# Nanobody substitutions against a Margulisiibacteriota nucleotidyltransferase

Target sequence: MQTPHQIQLDNFKNSFDRLVEVLERNIEDDDIVLDATIQRFEFTFENSWKTIKLVLKDQGIECLSPRECIKQAFRYGWILDEDTFLNLLEARNLTSHTYAKPIALTVYRTIKQNASAFEYLYKKIRELYL

Starting nanobody (VHH) sequence: QVQLQESGGGLVQPGGSLRLSCAASGSNFSSLDMGWYRQPPGKQREWVATILSDGSPLYADSVKGRFAISRDNAKNTVYLQMNDLKPEDTAVYYCNAVHLRGQSWGQGTQVTVSS

Co-folded model of the target and the binder:
Amino acid sequence: MQTPHQIQLDNFKNSFDRLVEVLERNIEDDDIVLDATIQRFEFTFENSWKTIKLVLKDQGIECLSPRECIKQAFRYGWILDEDTFLNLLEARNLTSHTYAKPIALTVYRTIKQNASAFEYLYKKIRELYL
Amino acid sequence: QVQLQESGGGLVQPGGSLRLSCAASGSNFSSLDMGWYRQPPGKQREWVATILSDGSPLYADSVKGRFAISRDNAKNTVYLQMNDLKPEDTAVYYCNAVHLRGQSWGQGTQVTVSS
């Protein structure tokens, strides 16, 4: 029987794995790769901060926005570089408004450069529940 | 609590090298993720590099290929080898340790890259 945090951790890991999978493909070969990357990033980012929020709540701490949750995660050492996650938050905010290709490519580059930060976050939070 | 002490900072010319050391006191060093952050003059502290407890290194883009992080678990020490230094690398460098419920920070060591 899984706990709520185990379910959320699995959701985060699964979305991240799917993002990694598409990042290994070449966007110049097929515009669908770009679209899939952005969509899978949206899921991964949402799961990342929801995971942070859930873990903080278990410790009696409420964060009410992705930005607040990111600041707290850095304070506790679950993320290495707060600026990396703030850049990912900015990229997430741009995804809702873009089918303009230059903006989509800017978002893609941000995702590709910074996606490994999700892996470290997952590792640290999983360690809390071992 | 983990206590951290940095050393090895100094003045160096552009293109030069320095090696920073951070000695940790306290138990369980081999289980900690250890790292370096820097604070350039008038700017916020920024991440530089981390070495995981398993020895895997991670680097900020601005230092990849020029800096190398390593650890010696027998000496409870983490190192930052900084090569091809640029004026932009001028900062106070802080060692940190990530433990289960938070982070510990050193006092910092000054690195100045100037002609």
């Amino acid at each position: 029987m899984q706990t709520p945090h185990q379910i959320q951790l699995d959701n985060f890991k699964n979305s991240f794995d799917r993002l990694v999978e598409v990042l290994e493909r070449n966007i110049e070969d097929d515009d669908i790769v770009l679209d899939a990357t952005i969509q899978r990033f949206e899921f991964t980012f949402e799961n990342s901060w929801k995971t942070i929020k859930l873990v903080l709540k278990d410790q009696g701490i409420e964060c009410l926005s992705p930005r607040e949750c990111i600041k707290q995660a850095f304070r506790y050492g679950w993320i290495l570089d707060e600026d990396t996650f703030l850049n990912l938050l900015e990229a997430r905010n741009l995804t809702s408004h873009t089918y303009a290709k230059p903006i989509a490519l800017t978002v893609y580059r941000t995702i590709k450069q910074n996606a490994s930060a999700f892996e470290y976050l997952y590792k640290k939070i999983r360690e809390l529940y071992l | 609590q983990v206590q951290l002490q940095e050393s090895g900072g100094g003045l160096v010319q552009p293109g030069g090298s320095l090696r920073l050391s951070c000695a940790a006191s306290g138990s369980n060093f081999s289980s900690l993720d250890m790292g370096w952050y820097r604070q350039p003059p008038g700017k916020q502290r920024e991440w530089v590099a981390t070495i995981l407890s398993d020895g895997s290194p991670l680097y900020a883009d601005s230092v990849k290929g020029r800096f190398a992080i390593s650890r010696d678990n027998a000496k409870n020490t983490v190192y930052l080898q900084m090569n091809d230094l640029k004026p932009e690398d001028t900062a106070v460098y802080y060692c940190n340790a990530v433990h289960l419920r938070g982070q510990s920070w050193g006092q910092g060591t000054q690195v100045t890259v100037s002609s």

The target was a nucleotidyltransferase from unclassified Candidatus Margulisiibacteriota, possibly one domain of a larger protein. The site comprised a helix end (Phe74 to Tyr76), the following loop (Gly77 to Asp81) and a helical face running from Tyr120 to Leu128. Numbering is sequential along each chain and follows no antibody scheme. All structures and binding effects described here were computed, and none was measured in a laboratory.

In the starting model, binder Tyr37 lay against target Phe74 and hydrogen-bonded to the backbone of target Leu80. Binder Trp47, Thr50, Val98 and Gln103 also met the loop, while binder Asp33 and Leu52 faced the Tyr120 helix.

## Design 1: p.Thr50Ser

Binder Thr50, in CDR2, rested against target Leu80. Replacing it with serine was predicted to be neutral, and the starting sequence remained the working design. Ser50 kept the contact, and binder Gln103 added a hydrogen bond to the backbone of target Arg75. The threonine methyl group apparently contributed little.

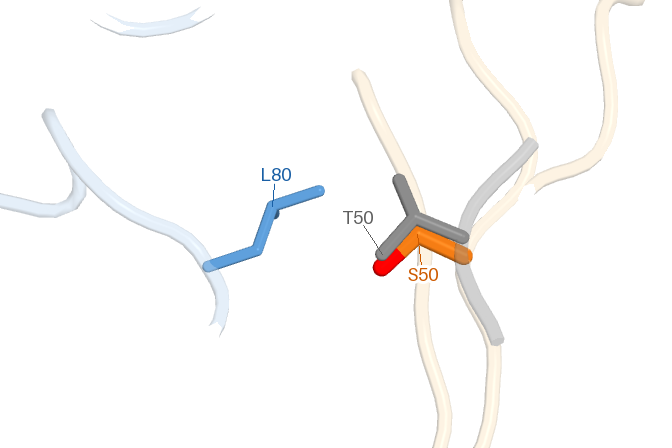
The p.Thr50Ser substitution beside target Leu80, with the old side chain gray, the new one orange and target residues blue. Dashes in these pictures mark polar contacts in a single prediction; the discussion ignores those that don't recur across predictions.

## Design 2: p.Asp33Tyr

In CDR1, binder Asp33 hydrogen-bonded to target Tyr120 and formed salt bridges with target Lys123 and Lys124. Predicted affinity decreased with tyrosine, so aspartate stayed. The variant could not be placed reliably on the target, plausibly because a bulky neutral ring cannot replace a carboxylate beside lysines.

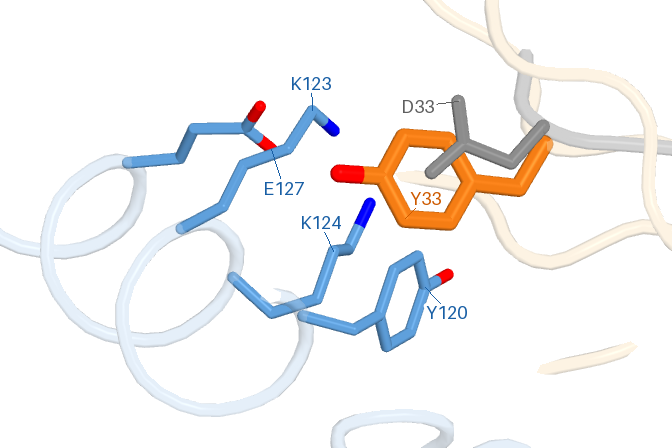
The p.Asp33Tyr variant overlaid on the earlier pose, with target Tyr120, Lys123, Lys124 and Glu127.

## Design 3: p.Gly102Met

Binder Gly102, in CDR3, only grazed target Tyr76. Methionine was predicted to be strongly beneficial, and this became the working design.

Met102 itself made no closer contact, but its neighbors did. Binder Leu100 gained a backbone hydrogen bond to target Trp78, and binder Arg101 settled against target Gln59 and Tyr76, although binder Asp33 lost its bond to target Tyr120. Replacing a flexible glycine may have favored a different CDR3 shape.

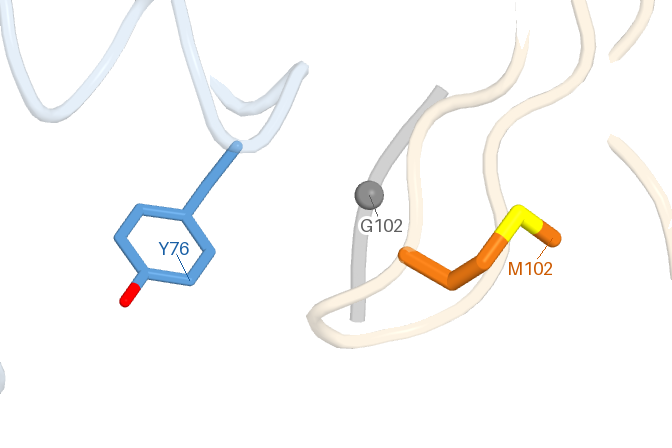
The p.Gly102Met substitution beside target Tyr76.

## Design 4: p.Gln103Arg

Gln103 of the binder's CDR3 hydrogen-bonded to the target backbone at Phe74 and Arg75. Arginine lowered predicted affinity and was not adopted.

Arg103 bonded to the backbone of target Phe74 and Ile79, and both it and binder Trp105 leaned on Phe74. However, binder Leu100 lost its bond to target Trp78 and its contact with target Glu127. These losses may have outweighed the gains, even though binder Asp33 no longer sat near the like-charged Glu127.

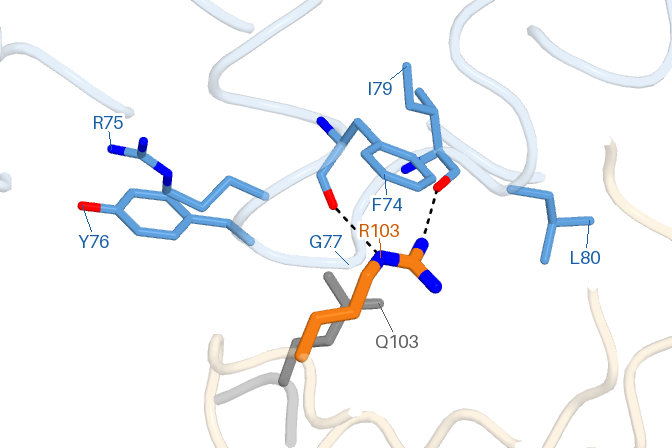
The p.Gln103Arg substitution with target Phe74 to Gly77, Ile79 and Leu80.

## Design 5: p.Val98Leu + p.Leu100Val

In CDR3, binder Val98 sat against target Gly77, while binder Leu100 touched target Glu127 and Leu128 and made its backbone bond to Trp78. The pair was predicted to be strongly deleterious and was dropped. No dependable binding geometry emerged. Leucine may have fitted poorly over Gly77, or valine may have fallen short of the helix, but the effects were not separated.

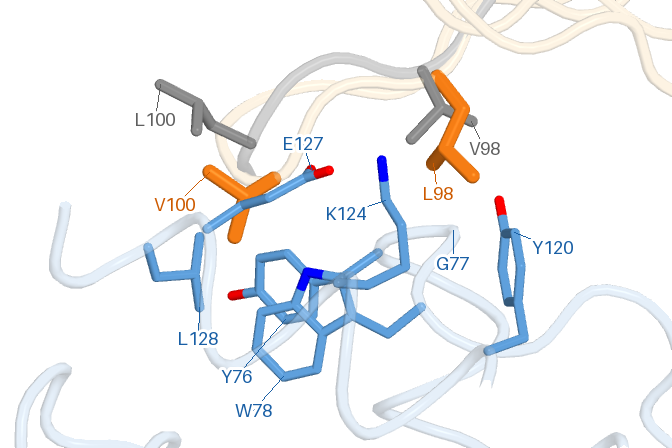
The p.Val98Leu + p.Leu100Val variant overlaid on the earlier pose, near target Gly77, Trp78, Glu127 and Leu128.

## Design 6: p.Asp33Gly

Binder Asp33 now formed a salt bridge with target Lys124 but also lay near the negative charge of target Glu127. With glycine, predicted affinity decreased sharply, and the working design stood. The modelled placement was uncertain. Since both a large and a minimal replacement fared worse, the carboxylate was probably worth more than any repulsion cost.

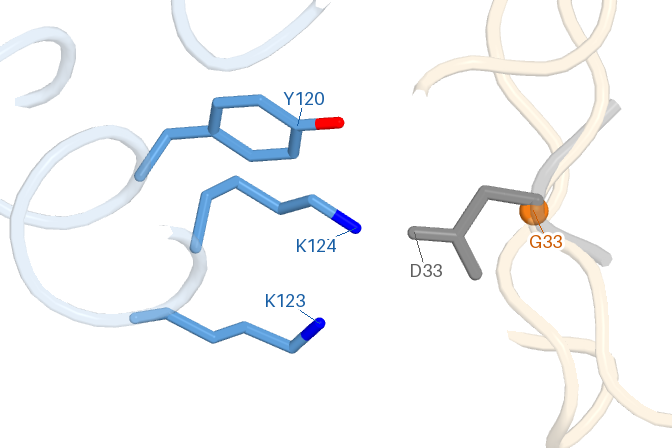
The p.Asp33Gly variant overlaid on the earlier pose, with target Tyr120, Lys123 and Lys124.

## Design 7: p.Arg101Asn

Binder Arg101, in CDR3, hydrogen-bonded to target Gln59 and lay against that residue, Tyr76 and Leu128. Asparagine left predicted affinity essentially unchanged and was not carried forward. Asn101 touched target Trp78 instead, so either this compensated or the arginine's contacts had added little.

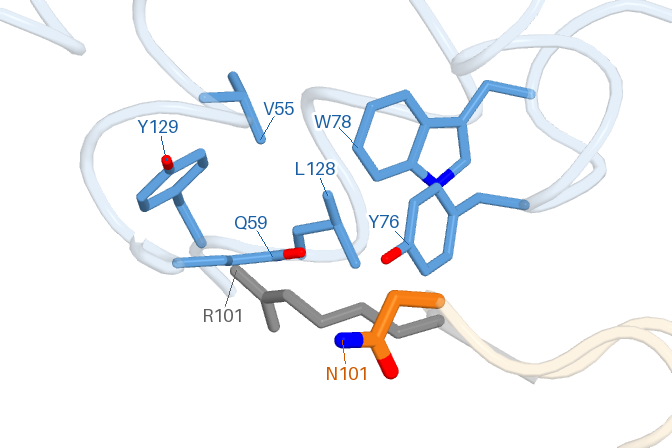
The p.Arg101Asn substitution near target Gln59, Tyr76, Trp78 and Leu128.

## Design 8: p.Val98Ile

Binder Val98 covered target Gly77. Isoleucine was predicted to be beneficial and entered the working design. Ile98 touched the same residue, so no new partner explained the gain. Glycine leaves the target backbone exposed, and isoleucine may have covered it more fully while retaining valine's beta branch.

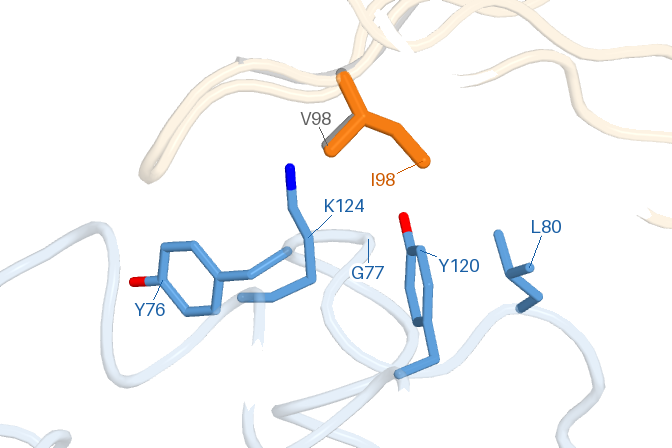
The p.Val98Ile substitution with target Tyr76, Gly77, Leu80, Tyr120 and Lys124.

## Design 9: p.Leu58Phe

In CDR2, binder Leu58 made only glancing contact with target Leu80 and Tyr120. Phenylalanine caused a large decrease in predicted affinity and was discarded. The complex could not be modelled with confidence, leaving the cause unclear, though a rigid ring may have lacked room.

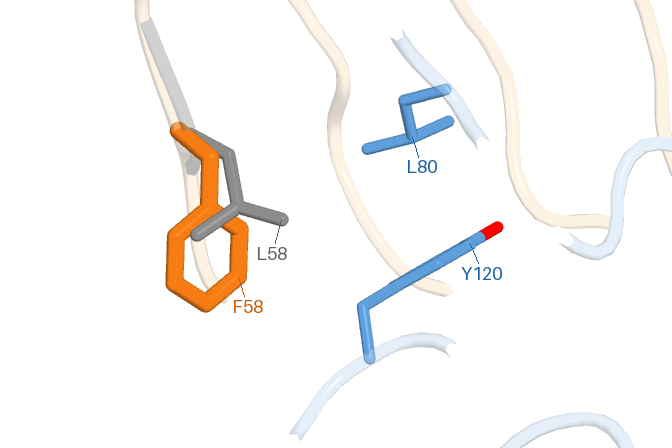
The p.Leu58Phe variant overlaid on the earlier pose, with target Leu80 and Tyr120.

## Design 10: p.Ile98Thr + p.Gln103His

Binder Ile98 lay over target Gly77, and binder Gln103 bonded to the backbone of target Phe74 and Arg75. Together the substitutions were predicted to be highly deleterious, and neither was kept. The variant had no well-defined position on the target. Threonine put a hydroxyl at a nonpolar contact and histidine altered the hydrogen-bonding geometry, so either could have been responsible.

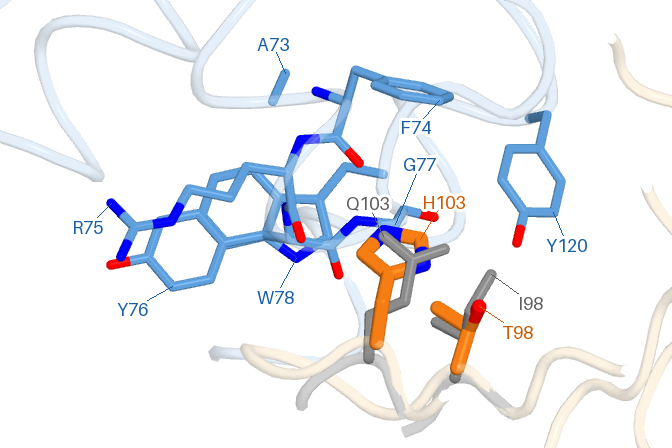
The p.Ile98Thr + p.Gln103His variant overlaid on the earlier pose, near target Phe74, Arg75 and Gly77.

## Design 11: p.Gln103Arg

Binder Gln103 still bonded to the backbone of target Phe74 and Arg75, now in a binder carrying Ile98. In this background arginine was predicted to be neutral, and glutamine stayed.

Arg103 bonded to the backbone of target Phe74 and Ile79 and rested on Phe74 and Gly77, while binder Trp105 reached Phe74. Binder Leu100 again lost its bond to target Trp78, and binder Arg101 left target Tyr76. Gains and losses seemed to cancel.

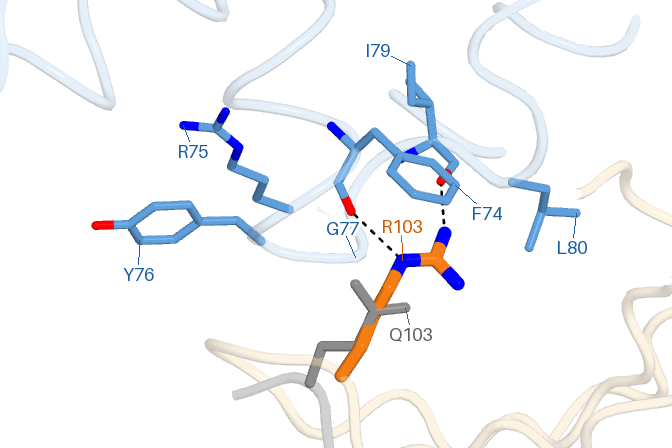
The p.Gln103Arg substitution near target Phe74, Arg75, Gly77 and Ile79.

## Design 12: p.Leu58Val + p.Ile98Leu

Binder Leu58 skimmed target Leu80 and Tyr120, and binder Ile98 covered target Gly77. Predicted affinity fell steeply, leaving the working design unchanged.

The nanobody adopted a different pose, with its Val58 on target Leu105 and its Leu98 on target Pro102 and Thr106. As in design 5, leucine at position 98 accompanied a large loss, which suggested a poor fit, although it was never tested alone.

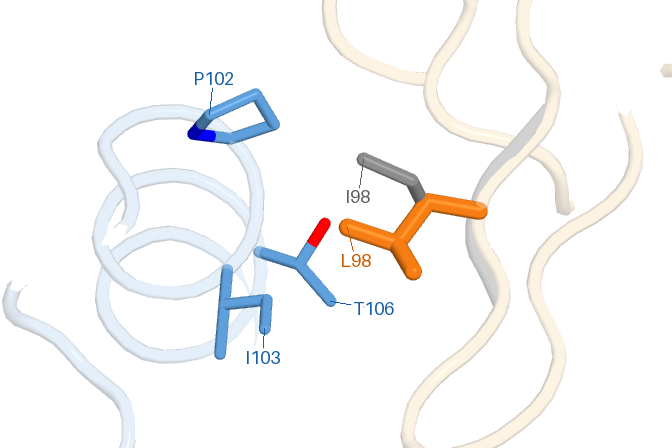
The p.Ile98Leu substitution with target Pro102, Ile103 and Thr106, the earlier binder overlaid on this variant's pose.

## Design 13: p.Leu100Arg + p.Met102Gly

Binder Leu100 contacted target Glu127 and Leu128 and made a backbone bond to target Trp78, while binder Met102 brushed target Tyr76. Predicted affinity increased, and both substitutions joined the working design.

Arg100 hydrogen-bonded to the backbone of Glu127 and Leu128, near a helix C-terminus, where free carbonyls generally suit a positive side chain. Binder Leu52, Gln103 and Trp105 gained contacts with target Lys123, Gly77 and Phe74, respectively, while binder Arg101 withdrew from target Gln59, Tyr76 and Leu128. Gly102 only grazed target Arg75 and Tyr76. Neither substitution could be credited alone, but methionine's earlier benefit may have depended on Leu100.

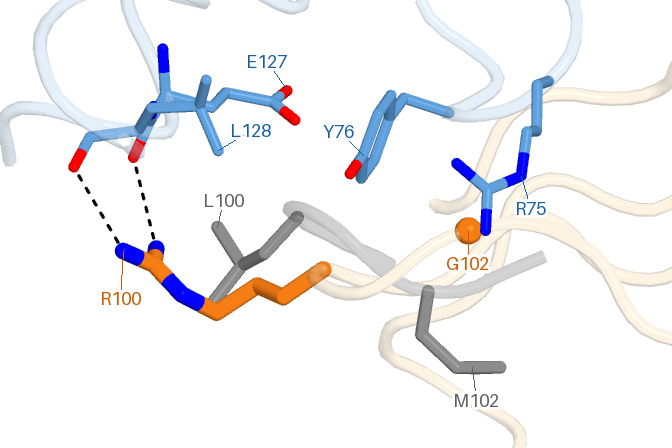
The p.Leu100Arg + p.Met102Gly substitutions with target Arg75, Tyr76, Glu127 and Leu128.

## Design 14: p.His99Gly + p.Arg100Leu

In CDR3, binder His99 scarcely reached target Tyr76, and binder Arg100 bonded to the backbone of target Glu127 and Leu128. This pair was predicted to be strongly deleterious and was set aside.

Gly99 had no stable partner, Leu100 merely rested on Glu127, and binder Leu52 lost target Lys123. The missing hydrogen bonds, a looser CDR3, or both could explain the decrease.

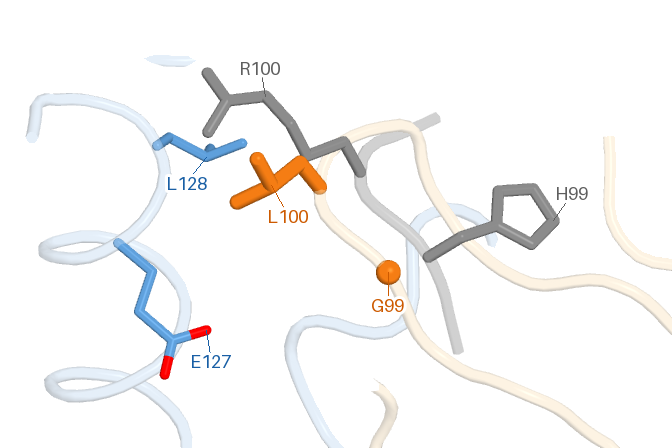
The p.His99Gly + p.Arg100Leu substitutions with target Glu127 and Leu128.

## Design 15: p.Arg100Tyr

Here binder Arg100, with its bonds to the backbone of target Glu127 and Leu128, was replaced alone. A large drop in predicted affinity followed, so arginine was retained. Tyr100 made only slight contact with Leu128, and binder Leu52 again lost target Lys123. Bulk apparently could not substitute for arginine's charge and hydrogen-bond donors.

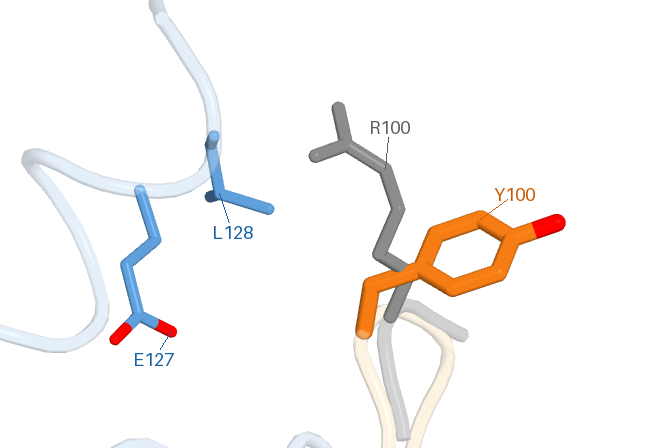
The p.Arg100Tyr substitution with target Glu127 and Leu128.

## Design 16: p.Arg100Val + p.Arg101Gly

Binder Arg100 held the target helix end, whereas binder Arg101 now lay at the fringe of target Tyr76. The combination was predicted to be deleterious and was not kept.

Val100 made no lasting contact, Gly101 stayed marginal to Tyr76, and binder Leu52 parted from target Lys123. Losing Arg100 was the likelier cause, though the contacts did not explain why the decrease was smaller than in design 15.

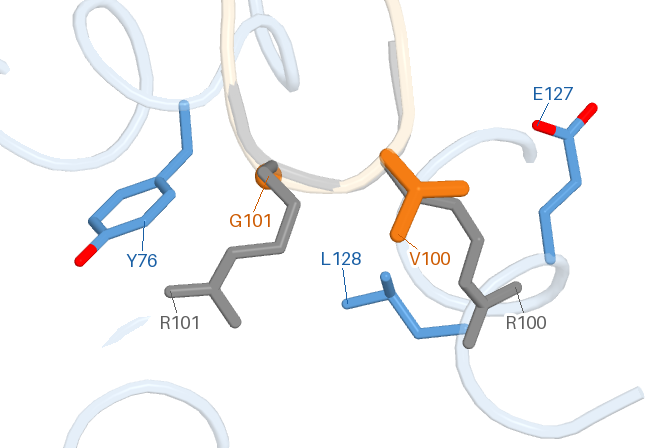
The p.Arg100Val + p.Arg101Gly substitutions with target Tyr76, Glu127 and Leu128.

## Design 17: p.Thr50Ile

Binder Thr50 still touched target Leu80. Isoleucine greatly decreased predicted affinity, and threonine remained.

Ile50 reached target Tyr120 as well as Leu80. However, binder Asp33 lost its hydrogen bond to Tyr120 and its salt bridge with target Lys123, both of which had returned in the working design, and it approached target Glu127. Binder Trp47 also lost target Asp81. Given that serine was tolerated, the larger nonpolar side chain probably disturbed these neighbors.

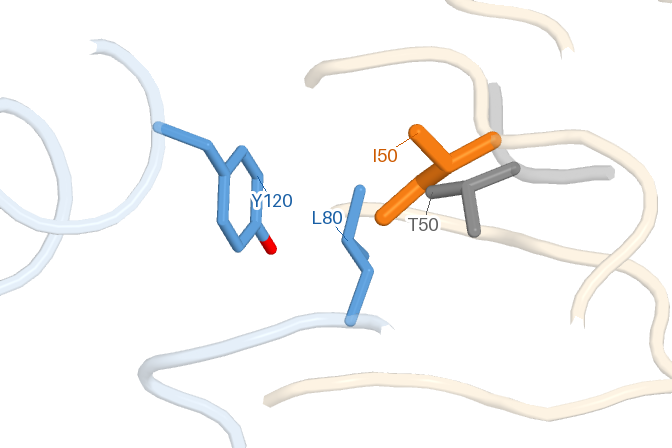
The p.Thr50Ile substitution with target Leu80 and Tyr120.

## Design 18: p.Ser53Thr + p.Gln103Arg

Binder Ser53, in CDR2, had no consistent target partner, while binder Gln103 bonded to the backbone of target Phe74 and lay on Gly77. The pair was predicted to be beneficial and was carried forward.

Thr53 likewise found no partner. Arg103 bonded to the backbone of target Phe74 and Ile79 and rested on Phe74 and Gly77. Binder Leu52 lost target Lys123, and binder Arg100 lost its bond to target Leu128. Arg103 may have cost less now that binder Leu100 and its bond to target Trp78 were already gone, but a contribution from Thr53 could not be excluded.

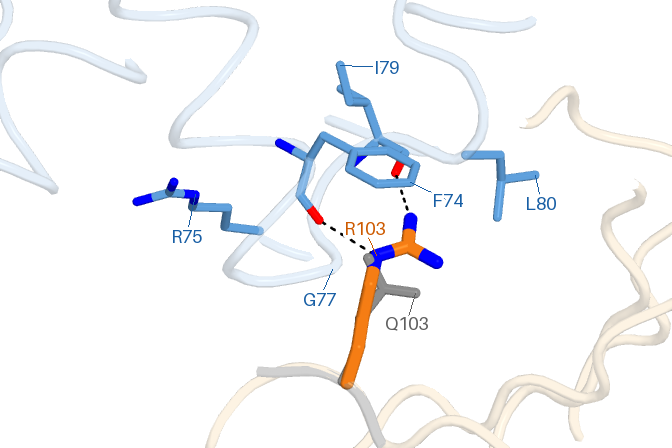
The p.Gln103Arg substitution with target Phe74, Arg75, Gly77, Ile79 and Leu80.

## Final design

Design 18 was the best overall, with a confidently modelled interface and much higher predicted affinity than the start. Its net changes were p.Ser53Thr + p.Val98Ile + p.Leu100Arg + p.Gln103Arg.

Final sequence: QVQLQESGGGLVQPGGSLRLSCAASGSNFSSLDMGWYRQPPGKQREWVATILTDGSPLYADSVKGRFAISRDNAKNTVYLQMNDLKPEDTAVYYCNAIHRRGRSWGQGTQVTVSS

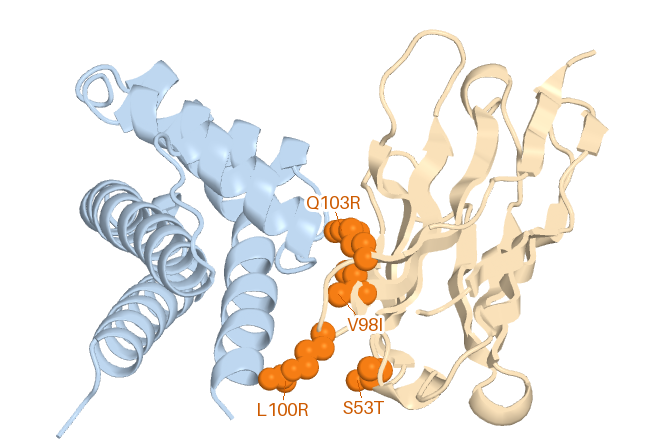
The whole final complex, with the target pale blue, the binder pale orange and side chains that differ from the start as orange spheres.

## What the predictions favored

The predictions favored a binder that covered the target's Phe74 to Asp81 segment and hydrogen-bonded to its exposed backbone. Aromatic framework residues supplied much of the cover, with binder Tyr37 and Trp105 on target Phe74 and binder Trp47 on target Leu80 and Asp81, although none was varied. Over target Gly77, binder position 98 did best with nonpolar, beta-branched isoleucine. Position 103 suited a long hydrogen-bond donor, with the choice between glutamine and arginine depending on the surrounding sequence.

Along the target's Tyr120 helix, the favored binder had aspartate at 33 to pair with target Lys124, kept Leu52 against Tyr120, and used arginine at 100 to reach the backbone at the helix end. Binder position 50 suited a small hydroxyl side chain, position 101 tolerated asparagine, and the value of methionine at 102 appeared to depend on context.

The predictions argued against removing the binder's Asp33 carboxylate, adding bulk at 50 or 58, or exchanging Arg100 for an uncharged residue. Leucine or threonine at 98 also looked unfavorable, although both were seen only alongside other substitutions.